Q: What chemical problem does this site pose?

A: The target, a single-stranded DNA binding protein from an unclassified Caudoviricetes phage, presents strands and helices on which nonpolar side chains lie close to charged ones. A nanobody has to cover the former without burying unpaired charges. Structures and binding outcomes here are all computed, not measured.

Q: The target sequence is: MSTEITTSTAANPLAGMSATNGIFTTVKGDDFETKAKIFNAVNDAKPVSDLGGKPFEIADLVIESTEFVNEKTGEIEPAVRTIFITPSGDAYQAFSGPIFNAAKRILTLLGEPSQWPAPLKVRVTEEGSGKNRFYKLTLV

The starting nanobody is: EVQLVESGGGQVETGGSLRLSCQASGSIEDLETLAWFRQRPGKEREFVATIIVFINLPTYGSSVKGRFTISRDNAKSTVYLQMNSLKPEDTAVYYCYAKDEDTPSWGQGTQVTVSS

Co-folded model of the target and the binder:
Amino acid sequence: MSTEITTSTAANPLAGMSATNGIFTTVKGDDFETKAKIFNAVNDAKPVSDLGGKPFEIADLVIESTEFVNEKTGEIEPAVRTIFITPSGDAYQAFSGPIFNAAKRILTLLGEPSQWPAPLKVRVTEEGSGKNRFYKLTLV
Amino acid sequence: EVQLVESGGGQVETGGSLRLSCQASGSIEDLETLAWFRQRPGKEREFVATIIVFINLPTYGSSVKGRFTISRDNAKSTVYLQMNSLKPEDTAVYYCYAKDEDTPSWGQGTQVTVSS
């Protein structure tokens, strides 16, 4: 028998991670330094495509609920922004559904970053051609 | 693509409540985003509420925050919008929305009319 899910009653494999004001993060702590780290990641994140397929390490994640204008309809639609924070504090982001799904699989299979033996080494490549292009995140 | 069918619309007095339902054709627990939009008379369609499903993160439009609640029942593949303290300006066609891997799906809408 299933029940209606609310924020406080959801069966969430990520219990213990924080979410507030449309931002969910694996970064631990509630102090000013931690909030500043999240603020910088959200504001300064560069497109993950700027790495051109070069490997990078993930120390933490931020997932942001935001919006974009759909070019076909002109309407504002909800969007999920996935932000990867490196050990050095640099941030890389994508709006790609496949990248968000990869982040989901990482957290589901490997747990939160505090459970990882080391920052997770990954790369993001663009696959396919023409209208069938998509981003793929792989572990290295 | 997920097919979405809304229900639960109707007429209600100012200050009343309604609960909208949206039945999805398949599983909703692995989707990226679930949302409700509305189109008020003479206006463009606007965002009402959304959930990023995996992290169960809801957000709301400023005009409905505190009055509306988005929720879901995964086993029934159903999304809900609980609308409390309704006002005449909430009169609109309400649309269910789902998105998976950058593919959006829209319902056909259900009319909500709030009388004074």

How do they meet?

A: With each chain numbered sequentially, the binder's CDR2 lies against target residues including F24, I63 and F100, while CDR1 and CDR3 reach the strand around P78. Each trial alters the parent, meaning the best design so far.

Q: The first trial makes T33D and F54D. The binder's T33 rests on the target's P78, and F54 on L14, K104 and L107. Is the pair predicted to be neutral for binding?

A: No, it is strongly detrimental, and the parent stays. No reliable pose emerges. Carboxylates are probably costly to bury on these largely nonpolar surfaces, though neither substitution can be blamed alone.

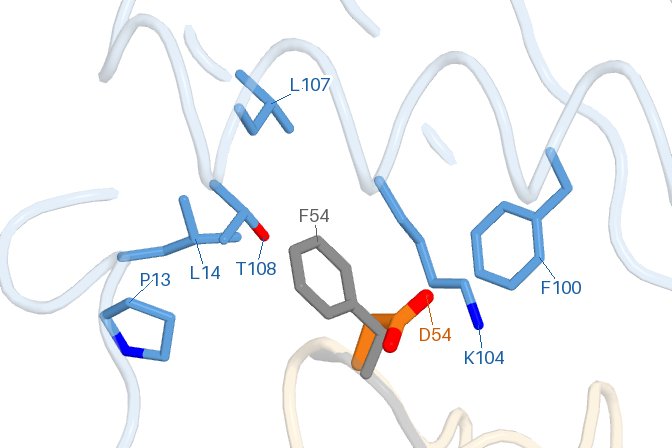
F54D, overlaid on the parent's pose, near target L14, K104 and L107, with the old side chain gray, the new one orange and target residues blue. The close-ups each come from a single predicted structure, whose polar contacts are dashed; some don't hold up in repeat predictions, and the text doesn't count them.

Q: Suppose I55V and D100E are present. The binder's I55 touches target F24 and I63, while its D100 has no steady contact. Would the model make this a poorer binder?

A: No, a better one, and both substitutions carry forward. V55 touches L14 and F24, and E100 makes no lasting contact. Framework bonds from R19, S71 and R72 to target E4 and I5 disappear. These contacts don't explain the gain or show which substitution supplies it.

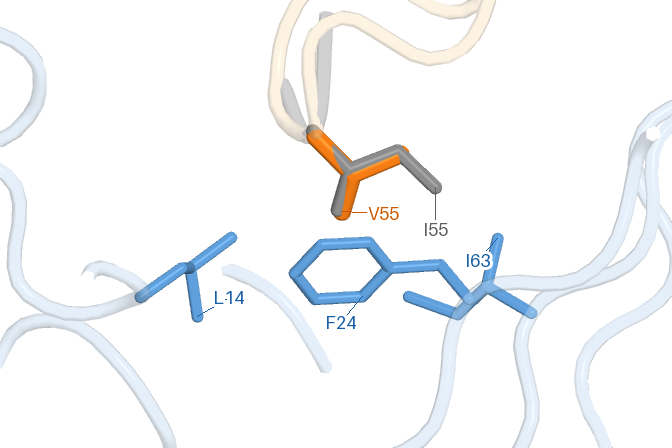
I55V beside target L14, F24 and I63.

Q: The binder's I52 sits against target I63, S65, V80 and F100, and F54 against L14, K104 and L107. With I52V and F54W, is predicted binding tightened or loosened?

A: Loosened, by the look of it, so both are dropped. V52 loses I63, while W54 gives up L14 and adds I63 and F100. The larger ring may compensate poorly for the shorter neighbor, but their effects can't be separated.

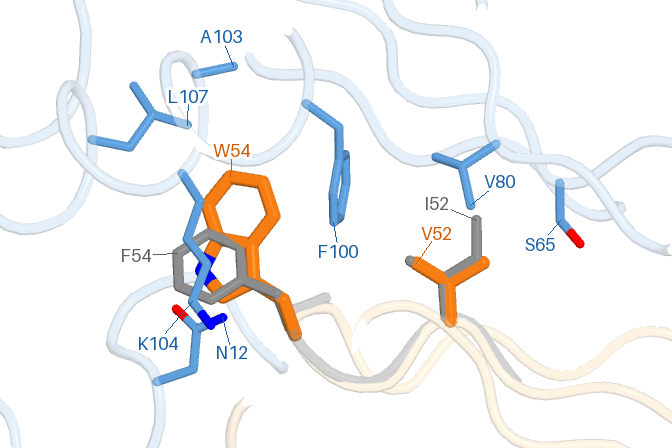
I52V and F54W among target S65, V80, F100, K104 and L107.

Q: In CDR3, D102 hydrogen-bonds to the backbone of target G97. How is modelled binding affected by D102L?

A: Negatively, so aspartate stays. L102 finds no stable partner, and although the binder's E101 now touches G97, its K99 loses a hydrogen bond to the P78 backbone. Leucine's side chain cannot hydrogen-bond, which probably leaves this loop less well anchored.

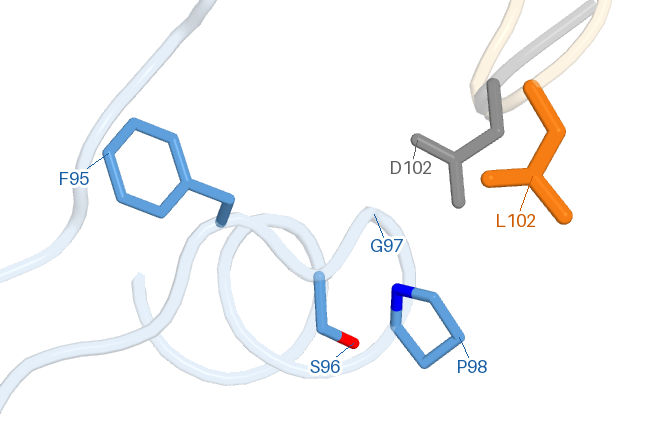
D102L near target S96, G97 and P98.

Q: I52L changes only the residue lying against target I63, S65, V80 and F100. Is binding expected to be preserved, improved or reduced?

A: Greatly reduced, and the parent is retained. The complex has no dependable pose. Leucine matches isoleucine in size but branches one carbon farther out, which suggests that this spot demands a particular shape.

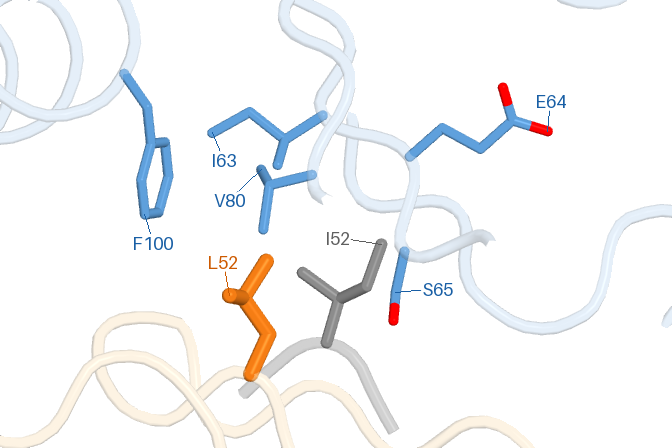
I52L with target I63, S65, V80 and F100.

Q: L34, in CDR1, has no consistent contact with the target. Is L34V a neutral change in the predictions?

A: No, it is beneficial, and this becomes the parent. V34 makes no steady contact either, but the pose shifts. The backbone of binder E29 bonds to target K104, E32 trades V80 for G97, and T50 meets P78. The effect looks indirect, perhaps through how the smaller side chain seats CDR1.

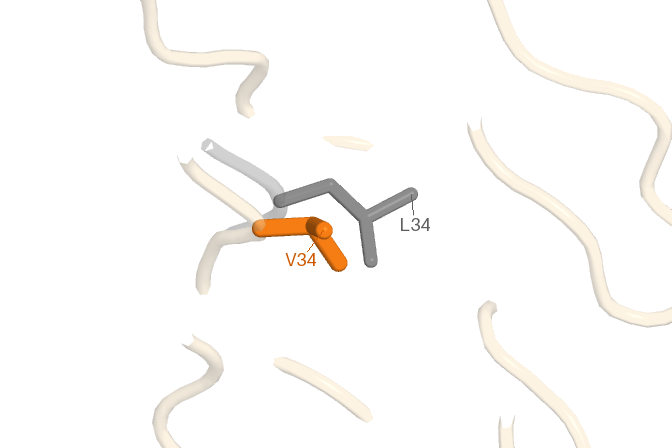
L34V, with no target residue close enough to be drawn.

Q: In this parent, I52 touches target S65, V80 and F100. Suppose it becomes phenylalanine, I52F. Is a poorer binder predicted?

A: Yes, a far poorer one, so isoleucine remains. No convincing pose is found. The rigid ring probably cannot fit between the target's strands and helix, again pointing to shape over hydrophobicity alone.

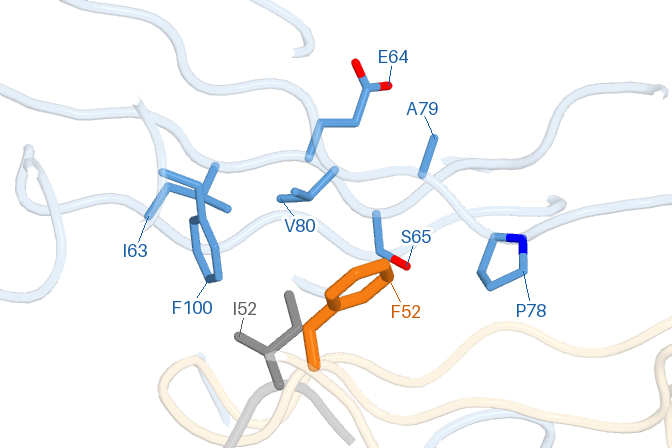
I52F near target I63, S65, V80 and F100.

Q: The binder's T33 touches only target P78. Does T33L tighten or loosen computed binding?

A: It appears to tighten it, and the substitution is kept. L33 covers P78, A79 and V80. Replacing a short, hydroxyl-bearing side chain with a longer hydrocarbon plausibly buries more of this nonpolar stretch.

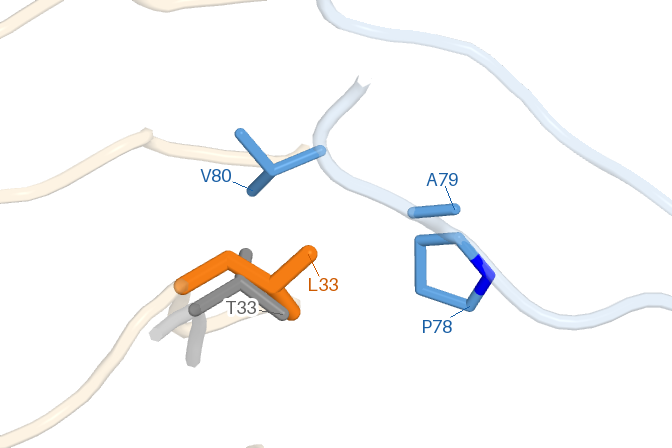
T33L against target P78, A79 and V80.

Q: The binder's K99 forms a salt bridge with target E77 and a hydrogen bond to the P78 backbone. How does K99H affect predicted binding?

A: Negatively, and lysine stays. H99 only grazes P78. Shorter and mostly uncharged, histidine seems to lack the reach and charge for those two bonds.

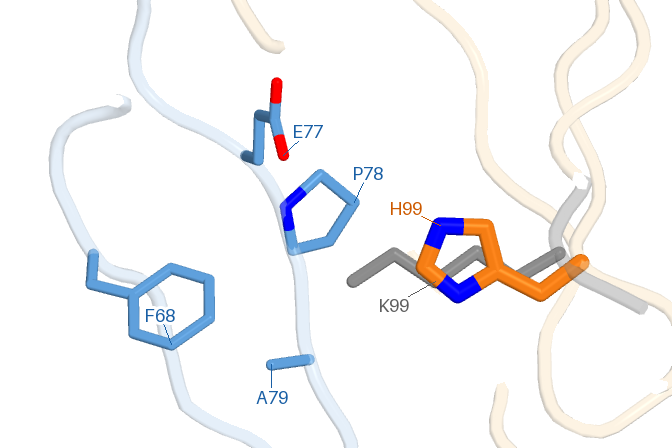
K99H near target E77 and P78.

Q: The next trial pairs L33A with F54D. The binder's L33 covers target P78, A79 and V80, and F54 meets K104 and L107. Is modelled binding preserved, improved or reduced?

A: Sharply reduced, so neither is kept. The prediction settles on no trustworthy pose. Nonpolar bulk is removed at two places, and aspartate's possible attraction to K104 apparently cannot compensate. Each substitution's share is unknown.

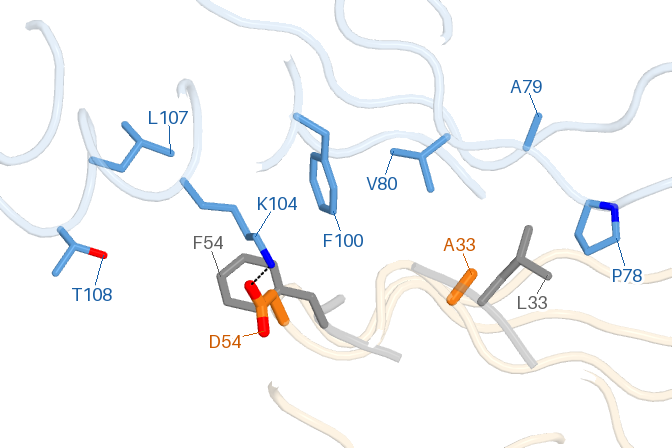
L33A and F54D with target P78, A79, V80, K104 and L107.

Q: The binder's L31 just brushes target K104. Is L31G expected to be neutral?

A: Yes, roughly neutral, and the parent is unchanged. The backbone of G31 hydrogen-bonds to K104. Either the leucine contributes little or the new bond offsets its loss.

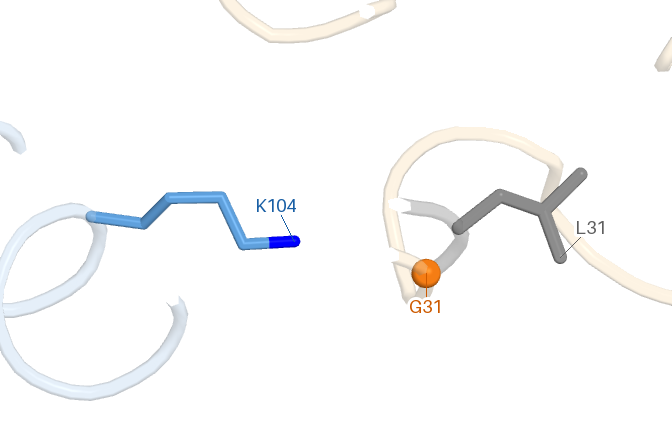
L31G beside target K104.

Q: The binder's V55 now touches only target F24. Would V55F make it a poorer binder in the model?

A: No, about as good as before, so valine stays. F55 reaches F24, I63, F100, K104 and L107, and binder E32 bonds to the G97 backbone. However, I52 loses I63 and F54 loses L107, so the ring may mostly take over surface its neighbors already cover.

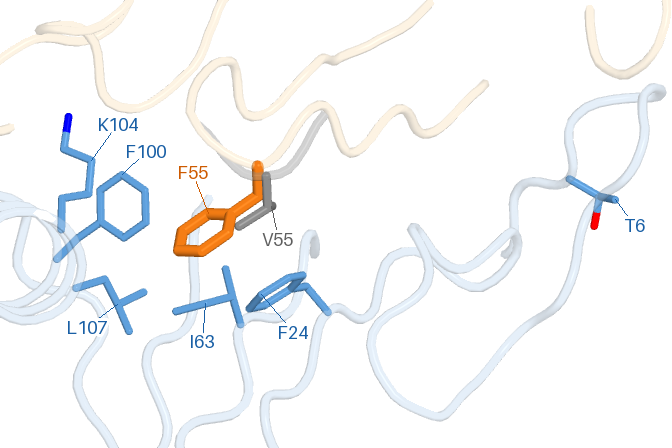
V55F among target F24, I63, F100, K104 and L107.

Q: L33R replaces the leucine on target P78, A79 and V80. Is predicted binding tightened or loosened?

A: Loosened considerably, and leucine is retained. R33 touches P78 and V80 and bonds to the P78 backbone, but binder K99 loses its own bond there. Y97 also leaves P78, and I52 leaves I63. A long, charged side chain probably disrupts more than its hydrogen bond repays.

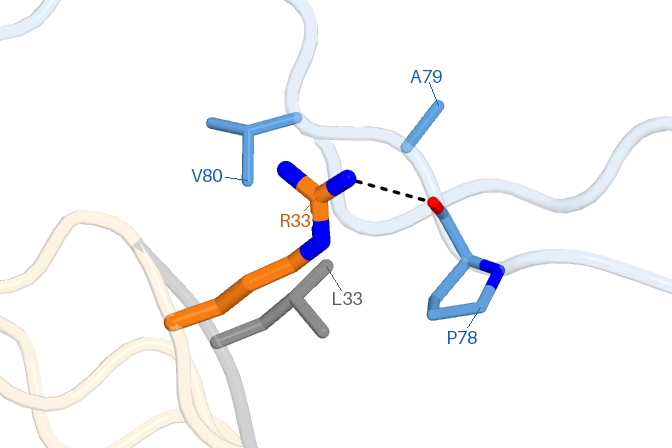
L33R against target P78, A79 and V80.

Q: The binder's V55 lies on target F24, and Y97 on P78. How do V55Y and Y97R together affect computed binding?

A: They don't, really, and neither is adopted. Y55 spreads over I5, F24, I63, F100 and L107, R97 forms a salt bridge with E77, and binder L57 gains F24. Meanwhile E32 loses G97, L33 loses V80 and I52 loses I63. Gains and losses may cancel, as may the two substitutions.

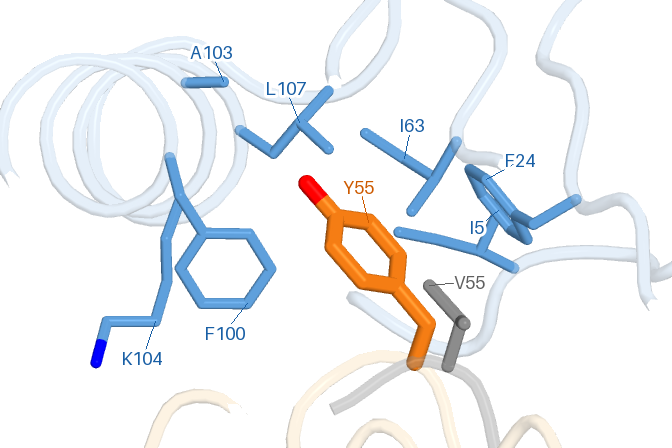
V55Y near target I5, F24, I63, F100 and L107.

Q: The binder's F54 rests on target K104 and L107. Following F54K, is predicted binding preserved, improved or reduced?

A: Much reduced, so phenylalanine stays. K54 still touches K104 and hydrogen-bonds to T108, and the backbones of binder D30 and L31 bond to K104, but the L107 contact is gone. The new bonds probably cannot repay the lost nonpolar packing and a positive charge placed beside another.

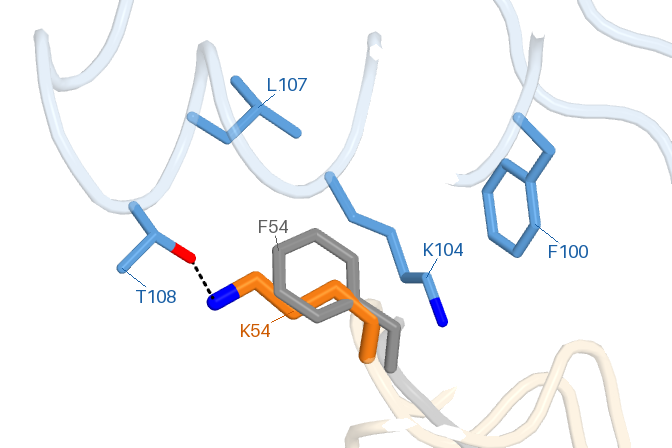
F54K with target K104, L107 and T108.

Q: Which design comes out best?

A: The one carrying T33L, L34V, I55V and D100E, predicted to bind far better than the start, with a confidently modelled interface.

Its sequence is: EVQLVESGGGQVETGGSLRLSCQASGSIEDLELVAWFRQRPGKEREFVATIIVFVNLPTYGSSVKGRFTISRDNAKSTVYLQMNSLKPEDTAVYYCYAKEEDTPSWGQGTQVTVSS

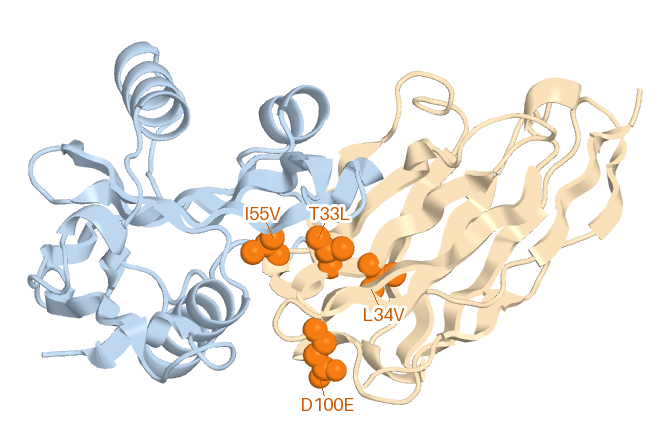
The final complex, with the target pale blue, the binder pale orange and side chains that differ from the start as orange spheres.

Q: What does this target want from a binder?

A: The predictions favor well-fitted nonpolar side chains at three binder positions: leucine at 33 over target P78, A79 and V80, isoleucine at 52 against I63, S65, V80 and F100, and phenylalanine at 54 on K104 and L107. They also favor polar anchors, with lysine at 99 for E77 and the P78 backbone, and aspartate at 102 for the G97 backbone. Valine at 34 helps, apparently indirectly. Valine suffices at 55, where a ring adds contacts without a predicted gain, and 31 tolerates glycine. The binder's R45 salt bridge to E75 and T59 hydrogen bond to S65 appear in both the starting and final models but are untested.

The predictions argue against charge at 33 or 54, reshaping the side chain at 52, and removing either polar anchor. New contacts seem to be worth little when they displace existing ones.